Designing a minibinder against a Rhizoctonia solani transmembrane protein

The target, a transmembrane protein from Rhizoctonia solani or possibly one domain of it: MRFPRATLSILALSPFLGALAGSSTRAELERRQNASSMAAVFSNAQSKIDALLPADTQPISDPELALTTMSQVFDFTNIVTATMDTFNEGDESLLIDLDGKTLDDVQMAEKVVQLWQSIGRAASLVKDSGSGSVATMIQVTALNIELCADDISRVAPGVSKLPNVLEAAKINQELMSGIVGSMLGPEFDLD

The starting binder, 63 residues long: MSPARRLYRIFERAARRFRALREFLREEGRLNDDVGYALLKLYEEHIARVKAKVERYERRRRR

Modelled complex:
Amino acid sequence: MRFPRATLSILALSPFLGALAGSSTRAELERRQNASSMAAVFSNAQSKIDALLPADTQPISDPELALTTMSQVFDFTNIVTATMDTFNEGDESLLIDLDGKTLDDVQMAEKVVQLWQSIGRAASLVKDSGSGSVATMIQVTALNIELCADDISRVAPGVSKLPNVLEAAKINQELMSGIVGSMLGPEFDLD
Amino acid sequence: MSPARRLYRIFERAARRFRALREFLREEGRLNDDVGYALLKLYEEHIARVKAKVERYERRRRR
Repeated sequence: MRFPRATLSILALSPFLGALAGSSTRAELERRQNASSMAAVFSNAQSKIDALLPADTQPISDPELALTTMSQVFDFTNIVTATMDTFNEGDESLLIDLDGKTLDDVQMAEKVVQLWQSIGRAASLVKDSGSGSVATMIQVTALNIELCADDISRVAPGVSKLPNVLEAAKINQELMSGIVGSMLGPEFDLD
Repeated sequence: MSPARRLYRIFERAARRFRALREFLREEGRLNDDVGYALLKLYEEHIARVKAKVERYERRRRR
């Protein structure tokens, strides 16, 4: 990894932020042990978000719970972004999922869209917390999505060019920008 | 637009947002708050990651 992980900043701080550092350390170990493909890293992140935010999850207005929740979503996307950075175009196993099945570009695109939508849902669930810290976590998570999208276009251009991926990225960007703007004011808009 | 130019735009936007976040925390009296400091450091590290990607991309585009 070419730059310090978020772990160093988090470890210098309160016990609450120490939990975030522990999550970042586990993410590093999981990256080295499990993620060998784009399909697998997206499937892993989706599974973790689904476990964190089941479909019946109610809006989270408590600022500390909202921060913890959004920080975990950030950690999951950070794993995806950091892992995607290690891949190269032409790597033969990029689309082999956790179950050993090889996805085509359309199937991989559906995983990308699903993850973007799940992250947007997470931001929507925490938007009324009234916390600038939560809004900051939304901003850095959105940046992870942009970096990940850049990596997808580099290593899997057949996936990144599909209309559903492009549309989902736009919708997610508009949603998360609107949420941050309502929380912090228009000068913090992601766009 | 070239990939490097796209990443430069992302970097510039992130830097602008970092400065805005810092001013917001200052106005709220939270600039020296441990949580506020952690968020600024986290954001600085994220901006550094973007800059590193830009630099790597430019190195790969040898003449």

The site is mostly helical. It includes the target's hydrophobic Phe74, Val140, Leu143, Leu147, Leu184 and Phe188, polar Ser133, Thr136, Asn78 and Asn144, and acidic Asp85, Glu146, Asp150 and Asp151. The binder lays two helices across it. Each mutant is built on, and compared with, the best design so far, called the working design. All structures and effects here come from a model, so they are plausible predictions that no experiment has checked.

1. Problem: What does I10T+R13K do in the binder's first helix? Solution: The modelled interface deteriorates, and the mutant has no reliable docking position. In the starting design, Ile10 rests against target Glu146, while Arg13 forms a salt bridge with that glutamate and a hydrogen bond to the backbone of target Leu190. Lysine keeps the charge, whereas threonine gives up hydrophobic surface and favors a helix less, though this pair cannot separate their effects. The starting design stays.

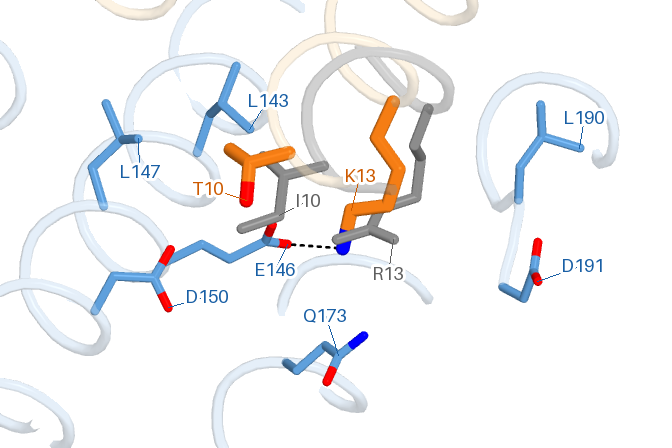
I10T+R13K near target Glu146, Leu147 and Leu190, with old side chains in gray, new ones in orange and target residues in blue. Each close-up shows one of several predicted models, with close polar atoms joined by dashes; the description keeps to bonds found in a majority of the models.

2. Problem: How does Y43W+H46K fare in the second helix? Solution: Predicted affinity rises. Tyr43 touches only target Val140, but the broader tryptophan also covers target Thr136 and Gln139. Lys46 gives up histidine's packing on target Phe74 and Leu143, keeps the hydrogen bond to Asn144, adds one to Asn78 and lies against Val140. Wider coverage and a flexible donor that reaches both asparagines could each help. Both mutations enter the working design.

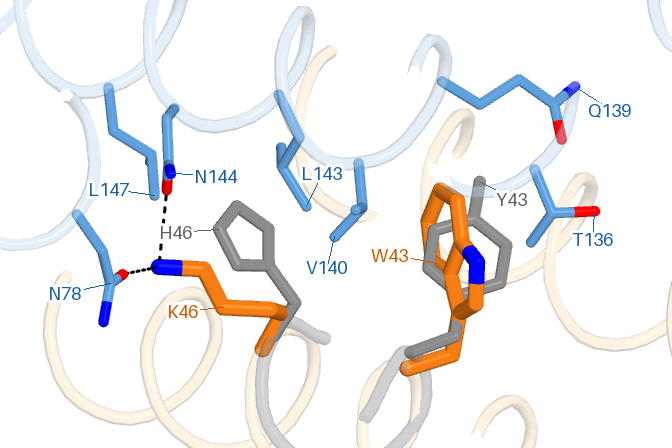
Y43W+H46K among target Asn78, Thr136, Gln139, Val140 and Asn144.

3. Problem: What follows from A20Q+Y57R, one mutation in each helix? Solution: The mutant comes out ahead in the prediction. Gln20 retains alanine's contact with target Phe188 and reaches the backbone of Glu187 with a hydrogen bond. Tyr57 has no lasting partner, whereas Arg57 forms salt bridges with target Asp150 and Asp151, despite the positive Arg154 nearby. Elsewhere, binder Ile10 gains target Leu147 and binder Leu7 loosens from Asp150. Either new side chain could explain the gain, and both are kept.

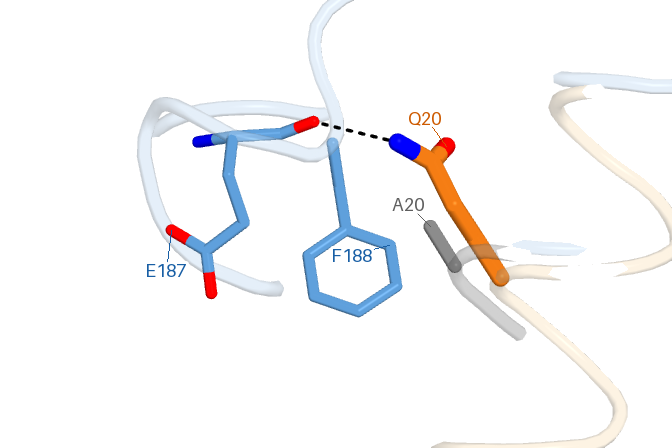
A20Q beside target Glu187 and Phe188.

4. Problem: What happens with A14G+N32E, in the first helix and the connecting loop? Solution: The modelled interface deteriorates sharply, and the binder cannot be placed with confidence. In the working design, Ala14 sits against target Leu143, while binder Asn32 has no regular partner. Glycine removes that methyl group and tends to loosen helices, which makes it the likelier cause, although the new loop charge may contribute. Neither mutation is kept.

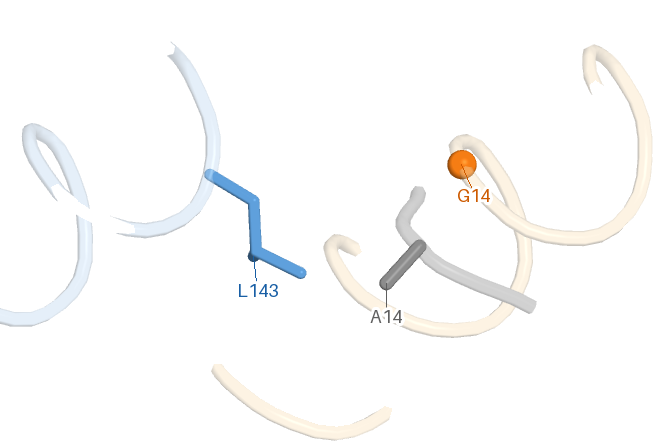
A14G beside target Leu143, with the mutant laid onto the earlier design's pose.

5. Problem: What is the effect of L7A+L31T, which replaces two leucines? Solution: Predicted affinity falls steeply, again without a dependable binding arrangement. Binder Leu7 only grazes target Leu147 and Asp150, and Leu31 in the loop makes no consistent contact, so the interface contacts do not explain the loss. One or both leucines may support the binder's own fold. The working design is unchanged.

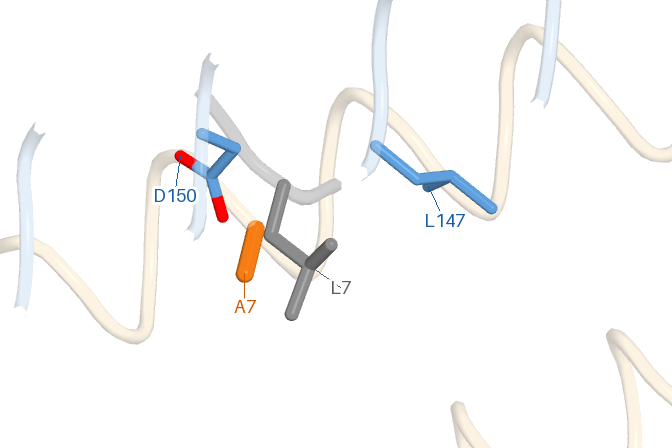
L7A near target Leu147 and Asp150.

6. Problem: How does L25Y play out toward the end of the first helix? Solution: The modelled interface improves. Leu25 has no stable hold on the target, but Tyr25 hydrogen-bonds to target Thr136 and the backbone of Gly132. Its ring probably carries the hydroxyl to polar groups that leucine cannot engage. Binder Trp43 also trades target Thr136 for Leu143, and binder Arg16 loses a hydrogen bond to the backbone of target Asp191. Tyr25 is carried forward.

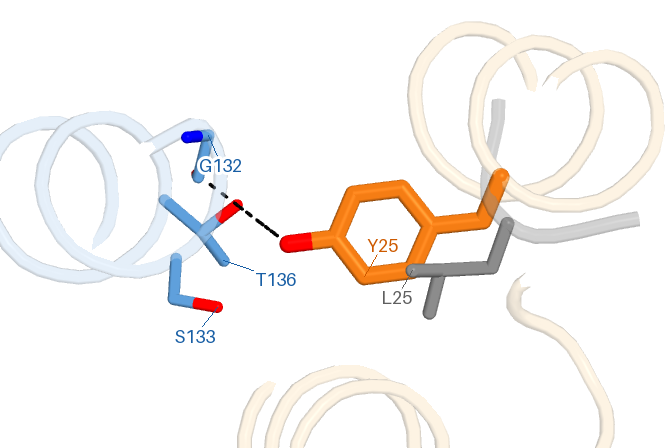
L25Y beside target Gly132, Ser133 and Thr136.

7. Problem: What does P3F do at the start of the first helix? Solution: Predicted affinity holds about level. Pro3 just brushes target Asp150, and phenylalanine finds no lasting partner, so its ring apparently has nothing to cover. A new hydrogen bond from binder Arg17 to the backbone of target Phe188 brings no net gain. Proline stays.

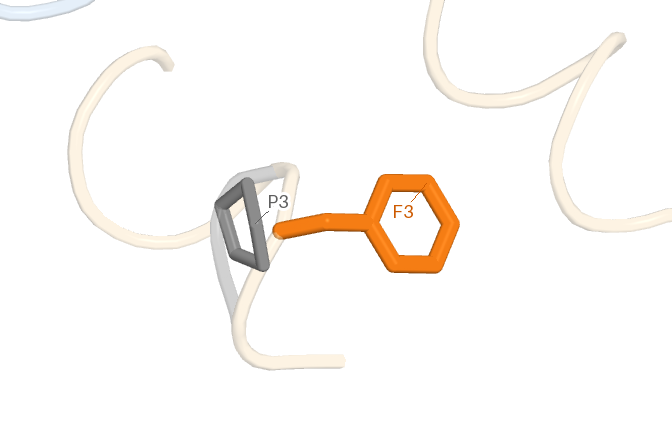
P3F, with no target residue close enough to be drawn.

8. Problem: How does the first helix respond to R17L+F24T? Solution: The mutant comes out far behind in the prediction, and the binder shifts on the target. Arg17's hydrogen bond to the backbone of target Leu190 gives way to leucine packing on Gln139 and Val140. Phe24 covers target Leu184 and Phe188, whereas the small threonine ends up against Gly132. Binder Arg6, Ala14 and Tyr25 lose contacts too. The two original side chains may help hold the helix in register, and both are retained.

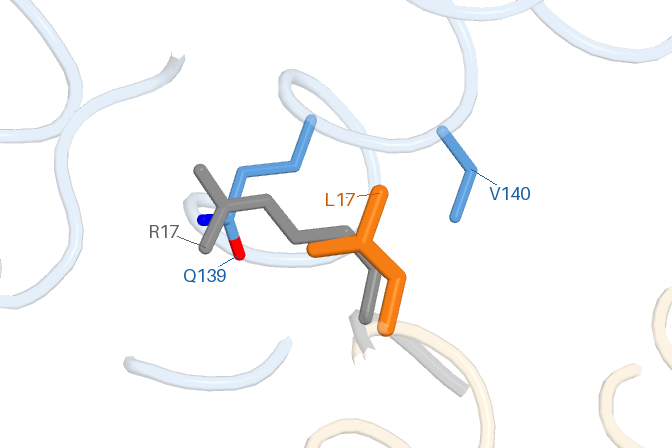
R17L near target Gln139 and Val140, with the old binder laid onto the new pose.

9. Problem: What about a polar side chain at binder position 3, P3N? Solution: The modelled interface is essentially unchanged. Asparagine skims target Ser153 and Arg154 as well as the Asp150 that proline brushes, but grips none of them. With phenylalanine also neutral, this position seems peripheral. The mutation is not adopted.

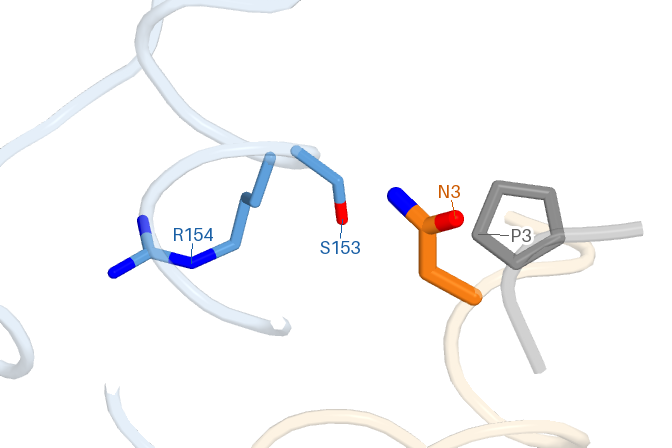
P3N near target Ser153 and Arg154.

10. Problem: What comes of P3K+K46H, which restores the original histidine? Solution: Predicted affinity falls sharply. Lys3 finds no steady partner. His46 returns to target Phe74 and Leu143 and still bonds to Asn144, but loses lysine's hydrogen bond to Asn78 and its contact with Val140. Since position 3 tolerates two other substitutions, the loss of Lys46 is the more likely cause, though it is not tested alone. The working design keeps Pro3 and Lys46.

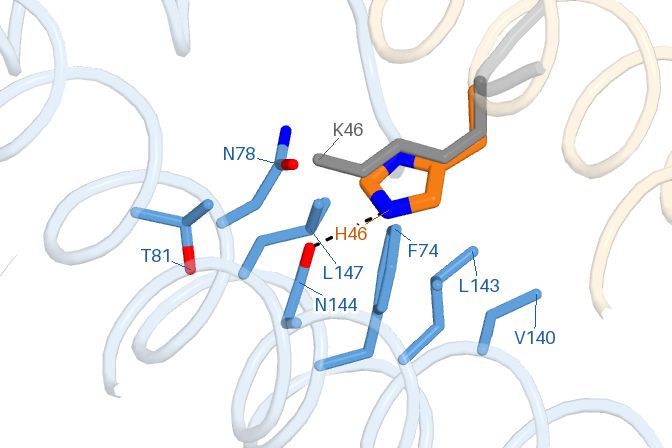
K46H among target Phe74, Asn78, Val140, Leu143 and Asn144.

11. Problem: How does V35F fare early in the second helix? Solution: The modelled interface deteriorates markedly. Val35 lightly touches target Leu67 and Ser133, and phenylalanine packs more fully against Leu67. Yet far along the interface, binder Arg6 loses both its salt bridge to target Asp150 and its hydrogen bond to Ser153. The bulky ring may tilt the binder, paying for a local contact with distant ones. Valine remains.

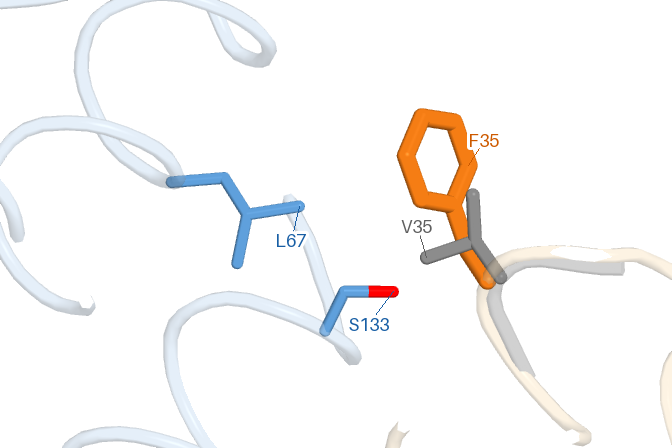
V35F beside target Leu67 and Ser133.

12. Problem: What does W43M do in the middle of the second helix? Solution: The mutant lands well behind in the prediction. Binder Trp43 spans target Gln139, Val140 and Leu143, while methionine reaches only Val140, as the original tyrosine did. Binder Lys46 and Val50 pick up Leu143 without making good the loss. This single mutation suggests that the patch needs tryptophan's broad, rigid face, so Trp43 stays.

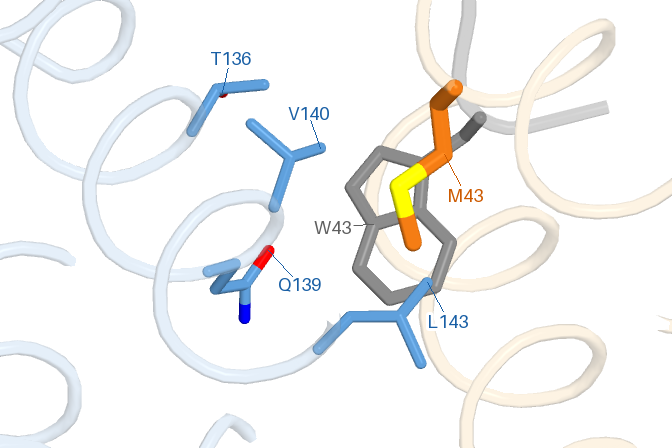
W43M against target Thr136, Gln139, Val140 and Leu143.

13. Problem: What is the result of the conservative pair F24Y+D34E? Solution: Predicted affinity rises. Tyr24 keeps phenylalanine's contact with target Leu184 but lets go of Phe188, and neither acid at binder position 34 has a regular partner. Binder Trp43 gains a hydrogen bond to the backbone of target Thr136. The mutated residues' own contacts do not explain the improvement, although subtle reseating or glutamate's greater helix preference might. Both mutations join the working design.

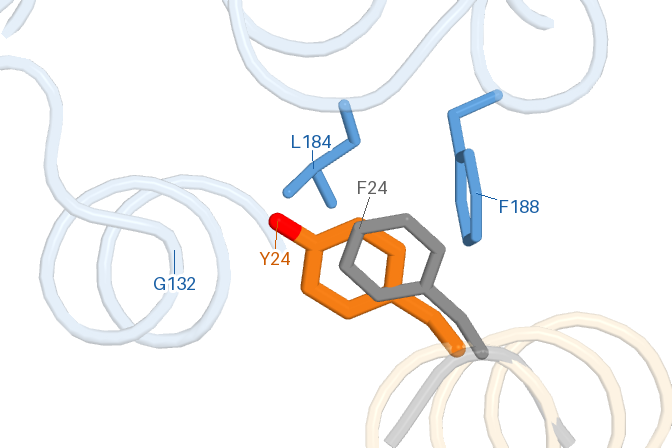
F24Y near target Gly132, Leu184 and Phe188.

14. Problem: What happens when R13K returns in the pair R13K+V35T? Solution: The prediction is about even. Lys13 preserves arginine's salt bridge with target Glu146 and also rests on Asp191. Thr35, similar in size to valine, has the same faint contact with target Leu67 and Ser133. Either positive residue seems to serve at position 13, which points to I10T as the likelier trouble in the first mutant. Neither mutation is adopted.

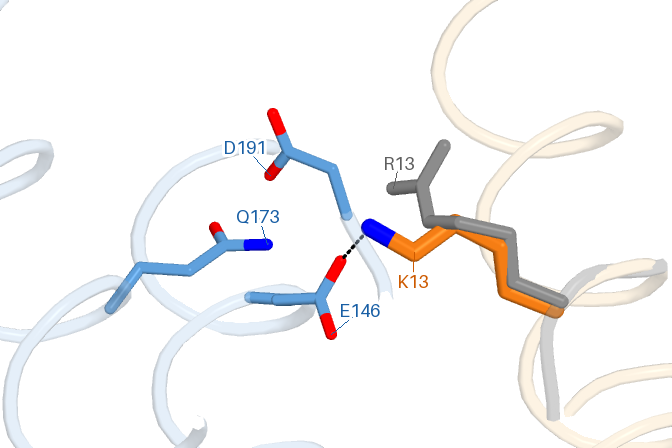
R13K near target Glu146, Gln173 and Asp191.

15. Problem: How does Y37K+R57Q affect the second helix? Solution: Predicted affinity stays much the same. Lys37 drops tyrosine's glancing contact with target Phe3, and Gln57 loses arginine's salt bridges to target Asp150 and Asp151. Those bridges may be worth less than they look, perhaps because target Arg154 repels the arginine, or Lys37 may compensate for them. The working design stands.

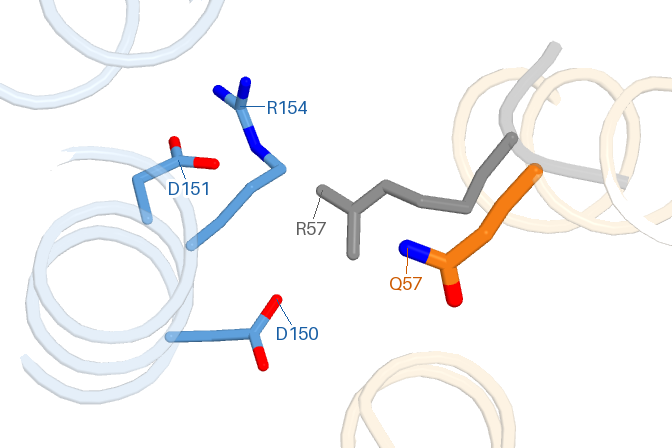
R57Q near target Asp150, Asp151 and Arg154.

16. Problem: What does L7F+E45K do, with one mutation in each helix? Solution: The modelled interface deteriorates severely, leaving no trustworthy placement. Binder Leu7 makes only slight contact with target Leu147 and Asp150, as does binder Glu45 with target Arg5. Phenylalanine could crowd its neighbors, and lysine could repel that arginine. Both mutants that replace Leu7 do badly, but each carries a second mutation, so the cause remains open. The pair is dropped.

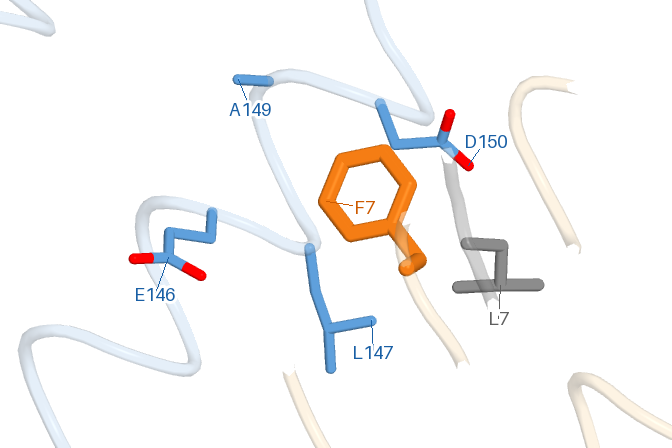
L7F near target Glu146, Leu147, Ala149 and Asp150.

17. Problem: What follows when I10T is combined with another polar substitution, as I10T+L39Q? Solution: Predicted affinity falls a long way, and the model settles on no convincing complex. In the working design, Ile10 lies against target Glu146 and Leu147, and Leu39 against target Ser133 and Thr136. Both mutations put polar groups where hydrocarbon packs, probably at a cost in shedding water. Suspicion of Thr10 grows, though Gln39 may share the blame. Neither is kept.

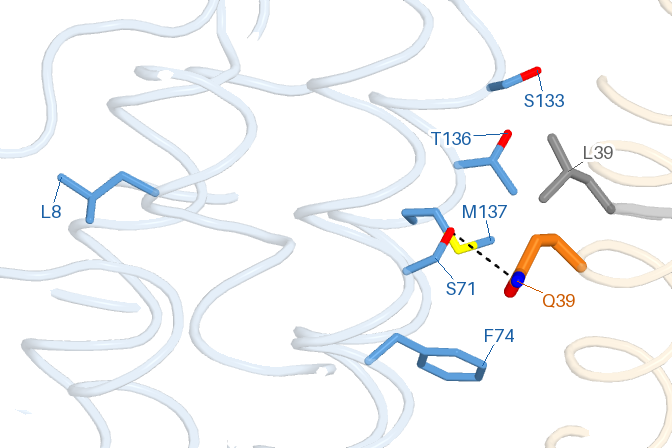
L39Q near target Phe74, Ser133, Thr136 and Met137.

18. Problem: What does the charge reversal R17E do in the first helix? Solution: The mutant comes out behind in the prediction and docks differently. In the working design, Arg17 now forms a salt bridge with target Glu146 and rests on Leu190. Glu17 instead lies against target Gly132, Ser133 and Thr136, hydrogen-bonding to Ser133. Losing the bridge and facing a like charge plausibly displace the binder. Arg17 stays.

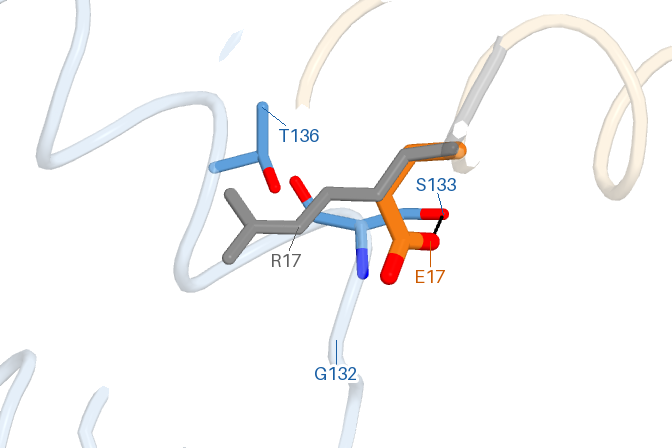
R17E near target Gly132, Ser133 and Thr136, with the old binder laid onto the new pose.

The best design overall is mutant 13, which carries A20Q+F24Y+L25Y+D34E+Y43W+H46K+Y57R. It comes out far ahead of the start in the prediction, with a confidently modelled interface.

Its sequence: MSPARRLYRIFERAARRFRQLREYYREEGRLNDEVGYALLKLWEEKIARVKAKVERRERRRRR

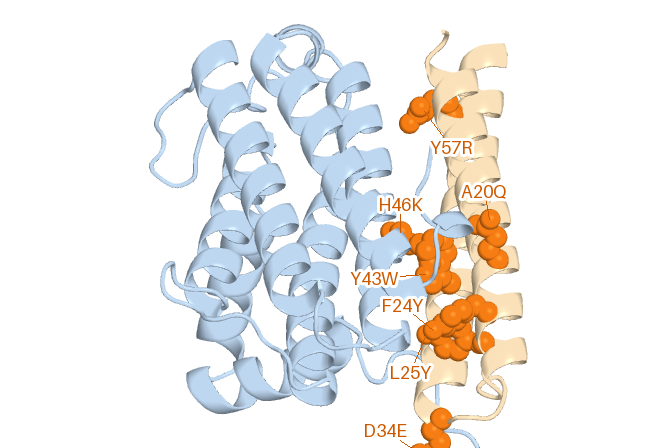
The final complex, with the target in pale blue, the binder in pale orange and side chains that differ from the start as orange spheres.

For this target, the predictions favor a packed center bordered by hydrogen bonds and positive charge. Single mutations make the clearest case for binder Trp43 across target Gln139, Val140 and Leu143, Tyr25 reaching target Gly132 and Thr136, and Arg17 beside target Glu146. Paired mutations support Lys46 between target Asn78 and Asn144, hydrophobic Ile10 and Ala14 against target Leu147 and Leu143, and an aromatic ring at position 24 over target Leu184. Binder Leu39 and Leu42 complete the packing, and Gln20 rests on target Phe188.

The target's acids are met by binder Arg6, Arg13, Lys53, Arg56 and Arg57, although lysine appears adequate at 13 and the charge at 57 may be dispensable. Binder position 3 seems tolerant. The predictions argue against a bulky ring at 35, a slimmer side chain at 43 and an acid at 17. More tentatively, they also discourage glycine at 14, polar residues at 10 or 39, and replacing Leu7.